# Sequential Swaps in a Nanobody Interface with the Quinol Monooxygenase YgiN

The target was YgiN, a small bacterial enzyme classed as a quinol monooxygenase; the sequence used may be one domain of it. The binder was a nanobody. All structures, contacts and changes in binding described here came from computational prediction; none was measured in an experiment. Residues are numbered sequentially along each chain as shown, not by an antibody scheme.

Target sequence: MAQRLTVEFFVKAGMEADFEALALPAAARVRADDPGCLQYHFFHALGDSTKYVLVEAWDTAENLAAHGASPAIAGMRELGPLLAERSILHRYED

Starting nanobody: QVQLVESGGGSVQAGGSLRLSCAASGQTSLIHAVGWFRQAPGKEREGVAALDWDDGSTYYADSVKGRFTVSLDNAKNTVYLQMNSLKPEDTALYYCAAEWWPLRNLLRPEEYSYWGQGTQVTVSA

This is the structural model for those sequences.
């Protein structure tokens, strides 16, 4: 069953370019390397330069779980110092 | 950066209780989750209990359900593991770990970036 989720990111003001420089290659690595990845893209809020949303879709719960420990996710873990607030994960059912 | 310091380990007889503490410092406002993990000699590190800092949800390994309780004192940035009805099989080095990234599985050690040095728990028959 397909797994769909979003992760909201709140970036420190002035760190948006640094965030994108790390986040975009990391997302590309996930799409290329992690089995079952159907979508893994960042979107930027119009009118709020500090807010981004990662939209994810995975073909199975098992592949989503494997993504959480994959080598490709390591680049995402480098984003922490650039954040002003905790990220928010929302999980959705089809 | 987050620093984690465990305390409260020690030796007890089977059936006894211990309370472990994990004091977090640094950028604690970014913490999404804290987990307790344990490693016995010759075994892989395994998840014991975890707490989601956003909503307070708790998760437990089957082997400890009903005996162990994880809790958060937000004012002190400290997570506790209350361990009751201890068994010799609970003997291990216990670690706390924290992560800012929203986790898919809070009991999986590979999802955590920040680790304490561990505290020994020994349960004698």

The site on the target combined a greasy patch (Phe9, Leu64, Ile73, Met76, Leu79, Leu83, Leu89) with two prominent positive charges, Arg77 and Arg86. Glu56 supplied a negative charge at one edge. In the starting model, the nanobody's third loop (CDR3) covered most of this surface. Its Trp100 and Trp101 lay over the greasy patch, Glu99 paired with target Arg77, and Arg104 paired with target Glu56. The first loop (CDR1) and Asp54 of the second (CDR2) sat near target Arg86. Each variant below was built on, and compared with, the running best.

## 1. Trp100 to Tyr

Trp100, in CDR3, packed against target Phe9, Arg77, Leu79, Gly80 and Leu83, and its side chain hydrogen-bonded to the backbone of Arg77. The swap kept an aromatic ring but made it smaller and added a hydroxyl.

The variant was about as good a predicted binder as the start, which remained the running best. Tyr100 held no steady contact, yet binder Trp101 gained packing on target Arg77 and binder Arg104 a hydrogen bond to His67. These gains may have offset the loss.

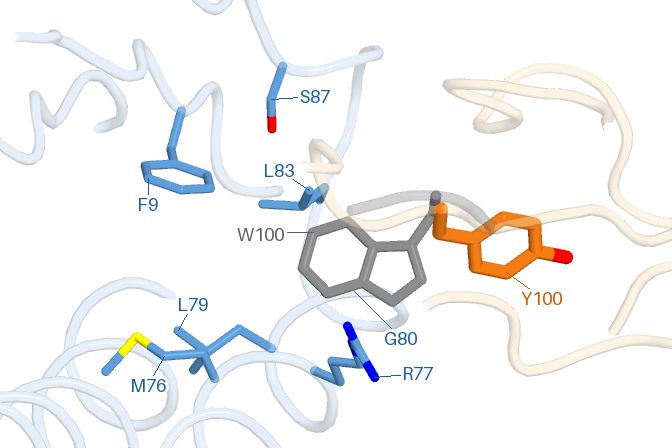
Trp100 to Tyr, with the old side chain in gray, the new one in orange and target residues, including Phe9, Arg77 and Leu83, in blue. These views use one predicted model apiece and draw its polar contacts as dashes; the description keeps to bonds found in a majority of the models.

## 2. Ile31 to Val and Arg104 to Tyr

Ile31, in CDR1, used its backbone to hydrogen-bond to target Arg86. Arg104, in CDR3, formed a salt bridge with target Glu56 and packed on Leu64. One swap trimmed a greasy side chain; the other exchanged a positive charge for an aromatic ring.

Predicted binding was level with the running best, and neither swap was carried forward. Val31 kept its backbone bond, as a change of side chain readily allows. Tyr104 kept Leu64 but lost the salt bridge, while binder Trp53 gained packing on target Arg86. The charge pair with Glu56 therefore seemed dispensable in this model.

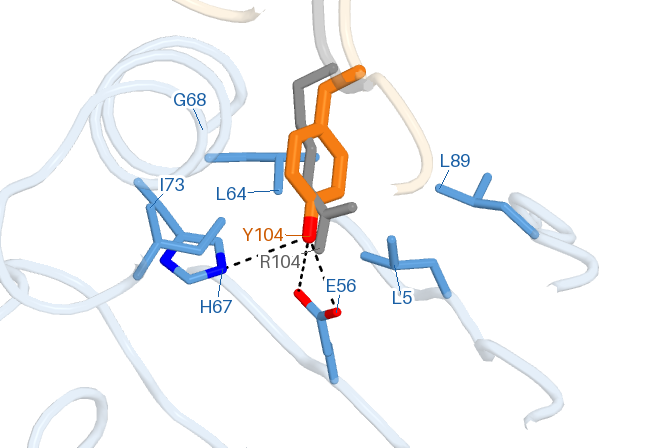
Arg104 to Tyr, shown with target residues including Glu56, Leu64 and His67.

## 3. Leu30 to Val, Trp100 to Gln and Pro102 to Leu

Leu30, in CDR1, packed on target Leu83 and Glu85. Trp100 had the broad contacts described above, and Pro102, also in CDR3, lay against Val7, Ser87 and Leu89. The most drastic of the three swaps put a polar amide in place of a large aromatic ring.

This was a poorer predicted binder, and the start stayed in place. The model gave no reliable placement for the new side chains, so their contacts cannot explain the result. Loss of greasy surface at position 100 is a plausible contributor, but the three effects were not separated.

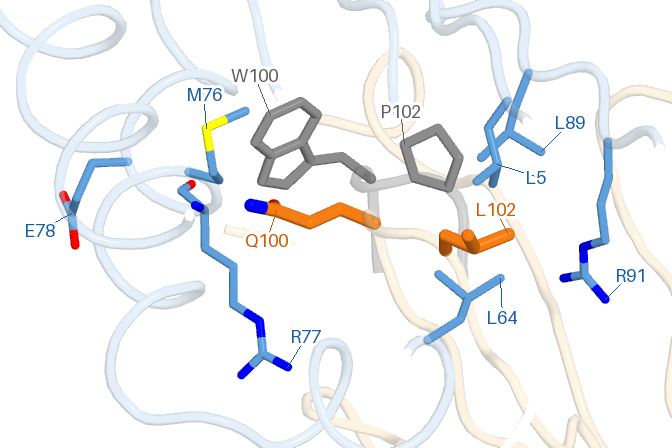
Trp100 to Gln and Pro102 to Leu, shown with target residues including Leu64, Arg77 and Leu89.

## 4. Ile31 to Val, Trp100 to Leu and Arg104 to Tyr

This variant repeated the pair from the second and added a leucine in place of Trp100. The old residues had, respectively, a backbone hydrogen bond to target Arg86, broad packing around Arg77 and Leu83, and a salt bridge with Glu56.

It was a far better predicted binder and became the running best, with all three swaps carried forward. Leu100 packed on target Gly80 and Pro81, and binder Gln27 now also reached Pro81. Tyr104 spread over Leu64, His67, Gly68 and Ile73. Because the other two swaps had been level by themselves, the gain depended on adding Leu100 to them. A compact greasy side chain probably suited the surface at Gly80 and Pro81 and let the neighboring residues settle; whether leucine would do this without the pair was not tested.

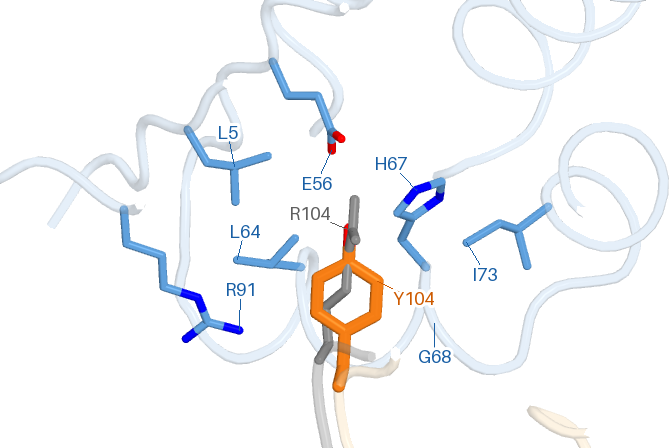
Arg104 to Tyr, shown with target residues including Glu56, Leu64, His67 and Ile73.

## 5. Ser29 to Asn, Tyr104 to Arg and Arg108 to Asn

Ser29, in CDR1, made a backbone hydrogen bond to target Arg86. Tyr104 had the four packing contacts just described. Arg108, in CDR3, hydrogen-bonded through its side chain to the backbone of Ala65 and packed on Ala69.

The result was a far poorer predicted binder, and the running best was kept. Asn29 held its backbone bond, and Arg104 regained the salt bridge with Glu56 but packed only on Leu64. Asn108 made just a marginal contact with Ala69. The restored charge pair evidently did not make up for what was lost, perhaps because aromatic packing and the longer Arg108 side chain were both gone; their shares are unknown.

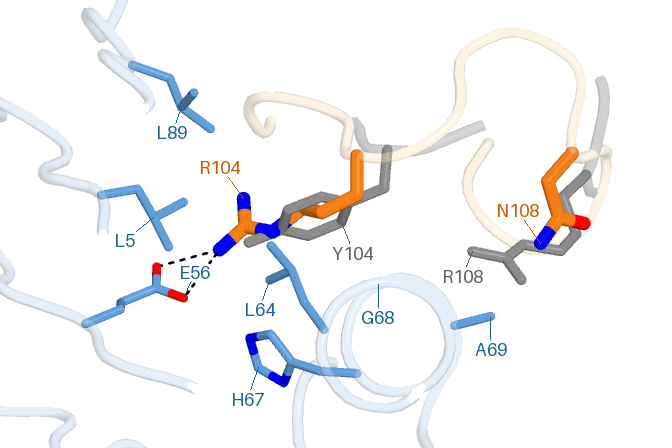
Tyr104 to Arg and Arg108 to Asn, shown with target residues including Glu56, Leu64, Ala69 and His67.

## 6. Leu100 to Trp and Trp101 to Ser

Leu100 packed on target Gly80 and Pro81. Its neighbor Trp101 covered Phe9, Met76, Arg77 and Leu79. The swaps returned tryptophan to position 100 and left a small polar residue at 101.

Predicted binding was far poorer, so neither swap was adopted. Neither new side chain had a dependable modelled position. Serine offers little greasy surface to replace an indole ring, which may account for part of the loss, though the two changes were not tested apart.

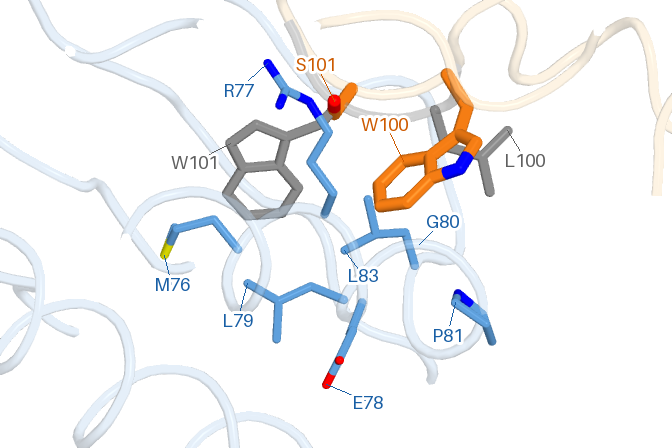
Leu100 to Trp and Trp101 to Ser, shown with target residues including Met76, Leu79, Gly80 and Pro81.

## 7. Leu100 to Glu and Trp101 to Gln

The same two binder positions were changed again, this time to a negatively charged and a polar side chain. The residues replaced had the same contacts with Gly80 and Pro81, and with the patch around Phe9 and Met76.

Again the variant was a far poorer predicted binder, and the running best stood. The placements were too uncertain to interpret. Putting charge and polarity against a largely greasy surface probably cost binding, despite Arg77 lying nearby.

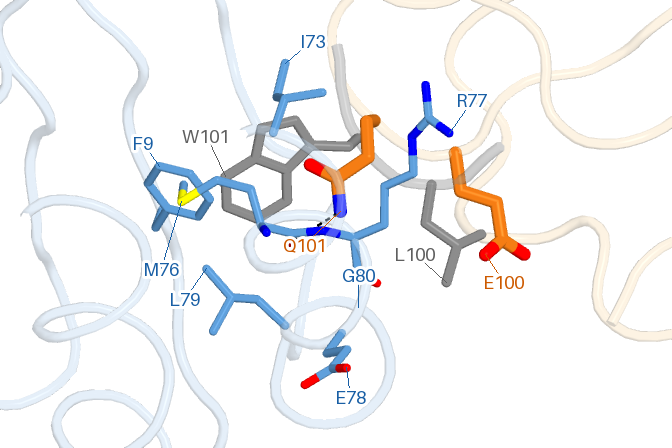
Trp101 to Gln and Leu100 to Glu, shown with target residues including Phe9, Met76, Arg77 and Gly80.

## 8. Leu100 to Ile, Glu111 to Asp and Tyr114 to His

Leu100 again lost its place, here to a branched isomer of the same size. Glu111, in CDR3, packed on target Gly68 and Arg77, formed a salt bridge with Arg77, and hydrogen-bonded to it through its backbone. Tyr114 only grazed Pro81.

This combination was a far poorer predicted binder and was not carried forward. No trustworthy contacts were modelled for the new residues. Aspartate keeps glutamate's charge but is shorter, so a weakened hold on Arg77 is possible; the data do not single out any one swap.

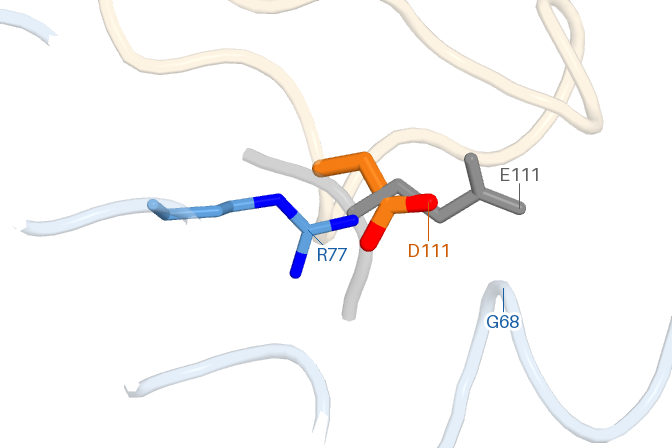
Glu111 to Asp, shown with target Gly68 and Arg77.

## 9. Glu99 to Asp

Glu99, in CDR3, packed on target Arg77 in the running best. The swap preserved its negative charge and shortened the side chain.

Alone, it gave a poorer predicted binder, and Glu99 was retained. Asp99 actually formed a salt bridge with Arg77, and binder His32 gained packing on Ser87, but binder Glu110 lost its backbone hydrogen bond to Arg77. The contacts do not clearly explain the decline; the extra charge pair was not enough to help.

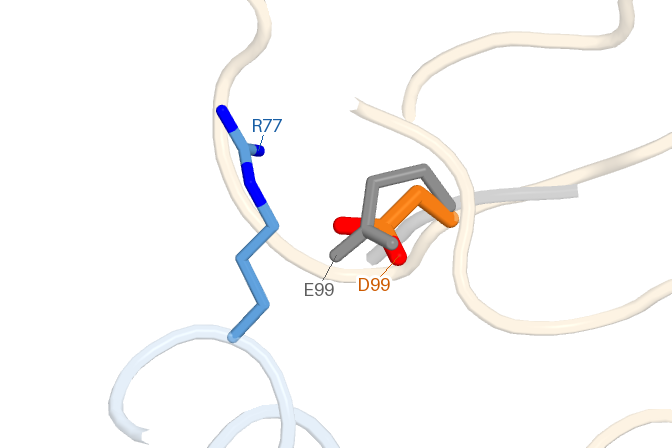
Glu99 to Asp, shown with target Arg77.

## 10. Leu100 to Phe

Leu100 still packed on target Gly80 and Pro81. Phenylalanine kept the greasy character but was larger and aromatic.

As a single swap, this made a poorer predicted binder, and leucine stayed. Phe100 touched Gly80 but not Pro81, and binder Gln27 lost both its hydrogen bond to the backbone of Pro81 and its packing there. The bulkier ring probably fitted less well beside Pro81.

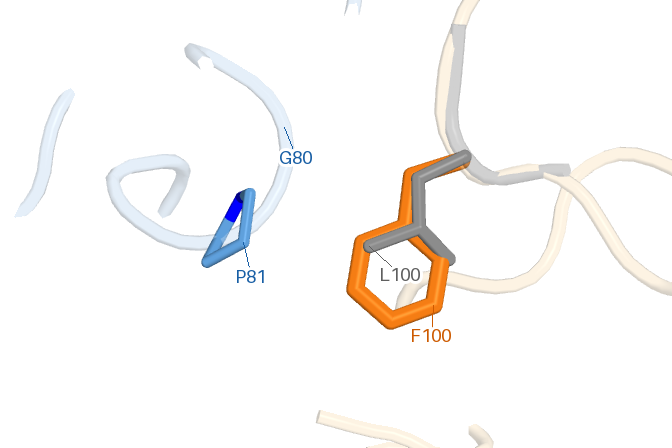
Leu100 to Phe, shown with target Gly80 and Pro81.

## 11. Trp53 to Val and Leu106 to Arg

Trp53, in CDR2, only brushed target Arg86, and Leu106, in CDR3, had no steady contact with the target. The swaps removed a large aromatic ring and introduced a positive charge.

The variant was a better predicted binder and became the running best, now carrying Val53 and Arg106. Yet Val53 touched Arg86 just as lightly, and Arg106 made no steady contact. Binder His32 gained packing on Ser87, while Asp54 lost its packing on Arg86. These small shifts do not explain the gain, nor show which swap mattered.

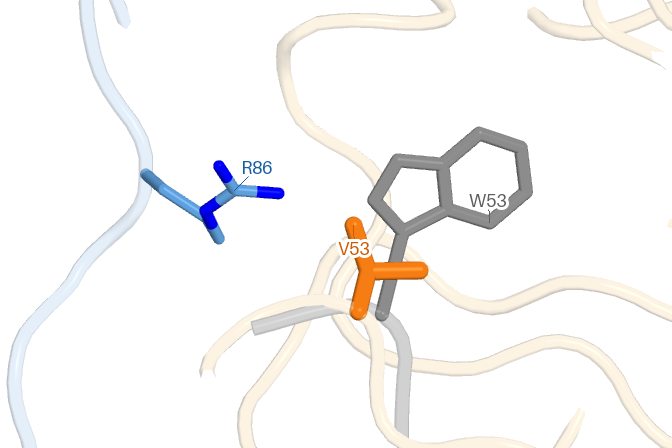
Trp53 to Val, shown with target Arg86.

## 12. Val31 to Trp and Glu110 to Tyr

Val31 made its backbone hydrogen bond to target Arg86. Glu110, in CDR3, packed on Ala69 and made a backbone hydrogen bond to Arg77. Both positions received large aromatic side chains.

Predicted binding fell far below the running best, which was left unchanged. No confident contacts emerged for either residue. Added bulk may have disturbed the close backbone approach at one or both positions.

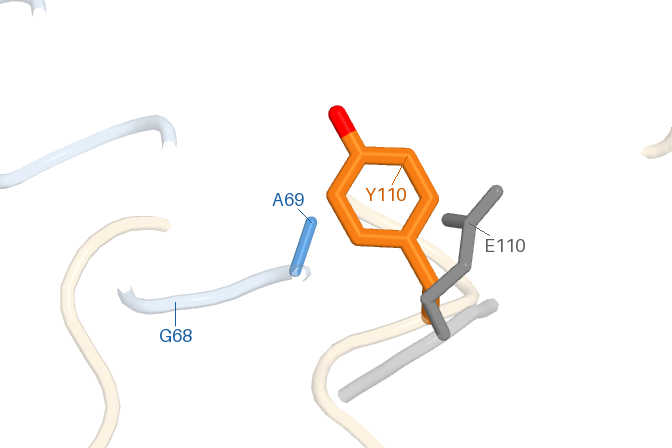
Glu110 to Tyr, shown with target Gly68 and Ala69.

## 13. His32 to Glu

His32, in CDR1, packed on target Arg86 and Ser87 and hydrogen-bonded to Ser87, including its backbone. The swap introduced a negative charge near Arg86.

This single change gave a better predicted binder, and Glu32 joined the running best. It kept the hydrogen bonds to Ser87 but not the packing. Binder Trp101 gained Leu83, and Pro102 gained a backbone hydrogen bond to Arg77; Asp54 lost its salt bridge with Arg86, and Glu110 its backbone bond to Arg77. A negative charge close to Arg86 is a reasonable source of the gain, although no direct salt bridge was modelled.

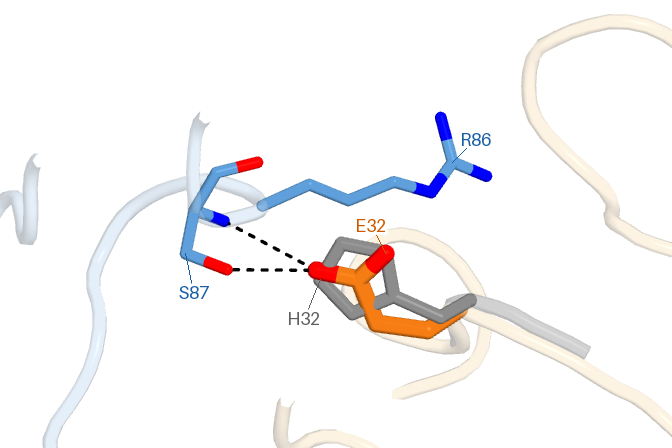
His32 to Glu, shown with target Arg86 and Ser87.

## 14. Leu30 to Tyr and Ser113 to Thr

Leu30 packed on target Leu83, Ala84 and Glu85. Ser113, in CDR3, barely reached Arg77. One swap was a large change to an aromatic phenol; the other added only a methyl group.

The pair was a far poorer predicted binder and was dropped. Tyr30 kept only Glu85, while Thr113 touched Arg77 as faintly as serine had. Losing greasy contact with Leu83 and Ala84 is the likelier cause, but the swaps were never separated.

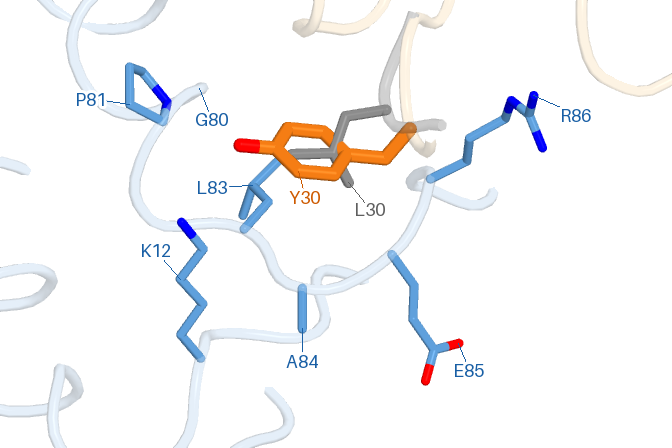
Leu30 to Tyr, shown with target residues including Leu83, Ala84 and Glu85.

## 15. Val53 to Trp

Val53 packed on target Arg86. This swap restored the original tryptophan in the otherwise updated binder.

It ranked level with the running best in predicted binding, and Val53 was kept. Trp53 also packed on Arg86, and a backbone hydrogen bond to Arg77 passed from binder Pro102 to Glu110. Either side chain seemed able to fill this peripheral spot.

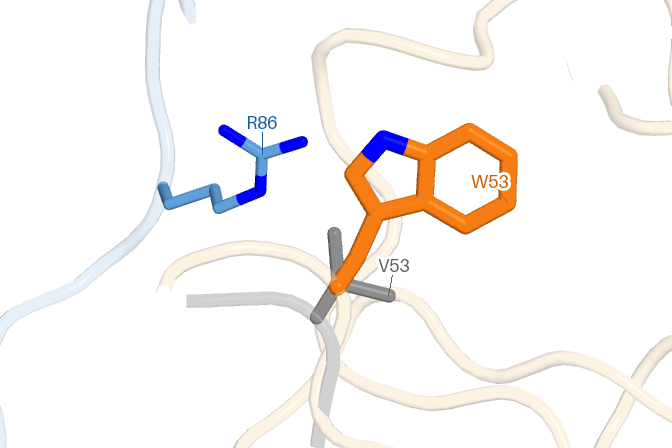
Val53 to Trp, shown with target Arg86.

## 16. Ser29 to Asp and Val53 to Trp

Ser29 made its backbone hydrogen bond to target Arg86, beside the packing of Val53 on the same residue. The variant combined a new negative charge with the tryptophan just described.

No real difference in predicted binding appeared, and the running best held. Asp29 kept the backbone bond, but Trp53 barely touched Arg86, and binder Glu111 lost its salt bridge with Arg77. Any benefit from charge near Arg86 may have been offset by such losses.

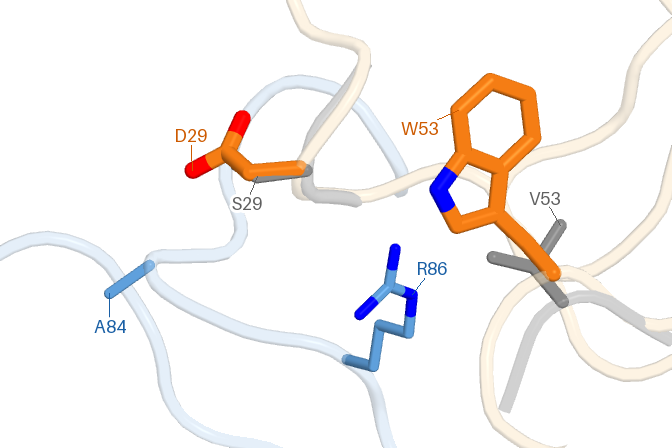
Ser29 to Asp and Val53 to Trp, shown with target Ala84 and Arg86.

## 17. Leu30 to Val and Arg108 to Trp

Leu30 packed on target Leu83, Ala84 and Glu85, and Arg108 on Ala69, with a side-chain hydrogen bond to the backbone of Ala65. The swaps shortened one greasy side chain and replaced a charged one with an aromatic ring.

Together they matched the running best in predicted binding, without displacing it. Val30 retained Leu83 and Glu85. Trp108 packed on Ala65 and Ala69, and binder Asn105 gained a hydrogen bond to the backbone of Ala65. Greasy packing could thus plausibly stand in for the lost Arg108 bond.

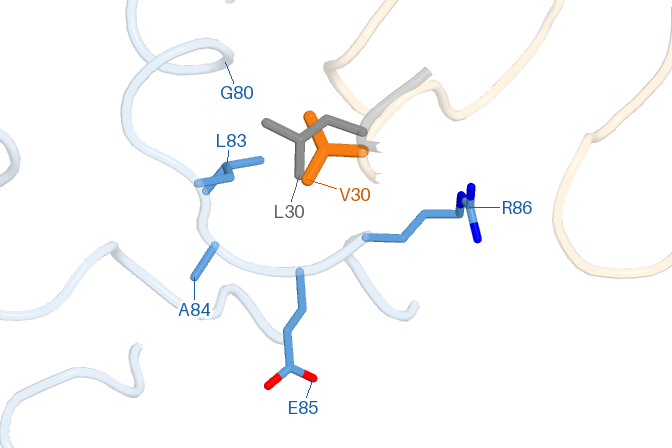
Leu30 to Val, shown with target residues including Leu83, Ala84 and Glu85.

## 18. Ser29 to Tyr, Val53 to Phe and Leu103 to Trp

Ser29 and Val53 both met target Arg86, as before, while Leu103, in CDR3, barely touched Arg77. All three positions received aromatic side chains.

The outcome was a far poorer predicted binder, and none of the swaps was kept. Tyr29 lost the backbone hydrogen bond and only grazed Lys12, Ala84 and Arg86; Phe53 touched Arg86 faintly, and Trp103 found no steady contact. Bulk at position 29 may have disrupted the approach to Arg86, but the other two swaps could also have contributed.

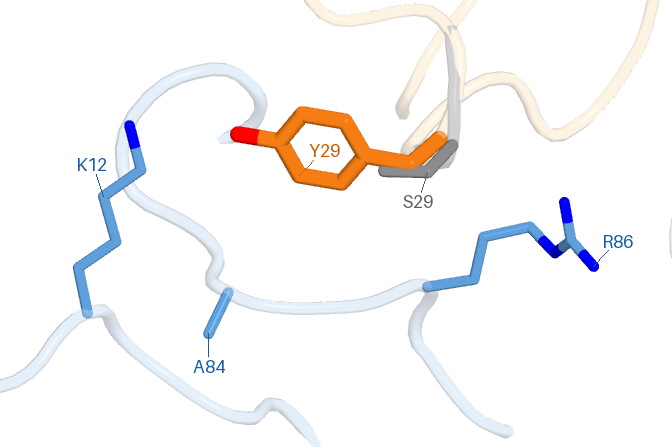
Ser29 to Tyr, shown with target Lys12, Ala84 and Arg86.

## The final design

The best design overall was the one reached with His32 to Glu. Relative to the start it carried Val31, Glu32, Val53, Leu100, Tyr104 and Arg106, and it was a far better predicted binder.

Final nanobody: QVQLVESGGGSVQAGGSLRLSCAASGQTSLVEAVGWFRQAPGKEREGVAALDVDDGSTYYADSVKGRFTVSLDNAKNTVYLQMNSLKPEDTALYYCAAELWPLYNRLRPEEYSYWGQGTQVTVSA

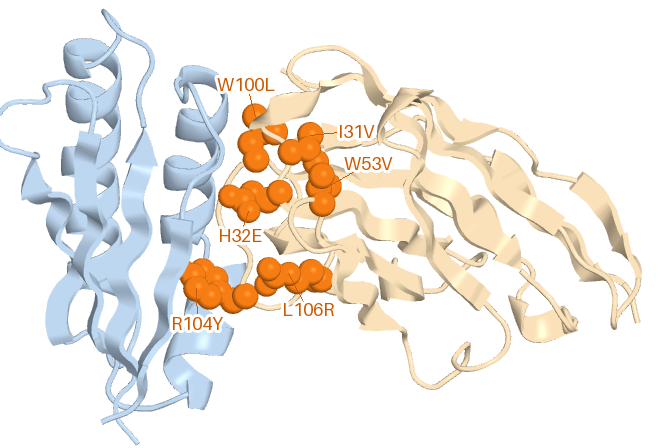
The whole final complex, with the target in pale blue, the binder in pale orange and the side chains that differ from the start as orange spheres.

## What this target wants from a binder

The predictions favored a binder whose CDR3 fills the greasy patch while its acidic residues and CDR1 engage the two arginines. At position 100, leucine against Gly80 and Pro81 was preferred; phenylalanine was poorer on its own, and tryptophan, glutamate and isoleucine failed only in combinations. Trp101 covered the center of the patch, and both variants that replaced it with a polar residue fell sharply, though position 100 changed as well. Tyr104 worked well alongside Leu100, whereas the Arg104 pairing with Glu56 was not needed.

Around Arg77, the predictions favored keeping Glu99 at its full length. Glu111 also appeared valuable, but its replacement was never isolated. Around Arg86 and Ser87, Glu32 was favored, as was a residue at 29 and 31 that preserved the backbone hydrogen bonds. Serine and aspartate both did so at 29, as did isoleucine and valine at 31; large aromatics at either position appeared only in much poorer combinations. Position 30 seemed to want a modest greasy side chain, with leucine or valine more promising than tyrosine.

Some positions were forgiving. Valine and tryptophan were equivalent at 53 in the later background, and position 108 accepted arginine or, together with Val30, tryptophan, while short asparagine appeared only in a failed combination. The benefit of Arg106 remains unexplained. Overall, the predictions advise against polar side chains over the greasy patch, against needless bulk in CDR1, and against assuming that one more salt bridge will improve binding.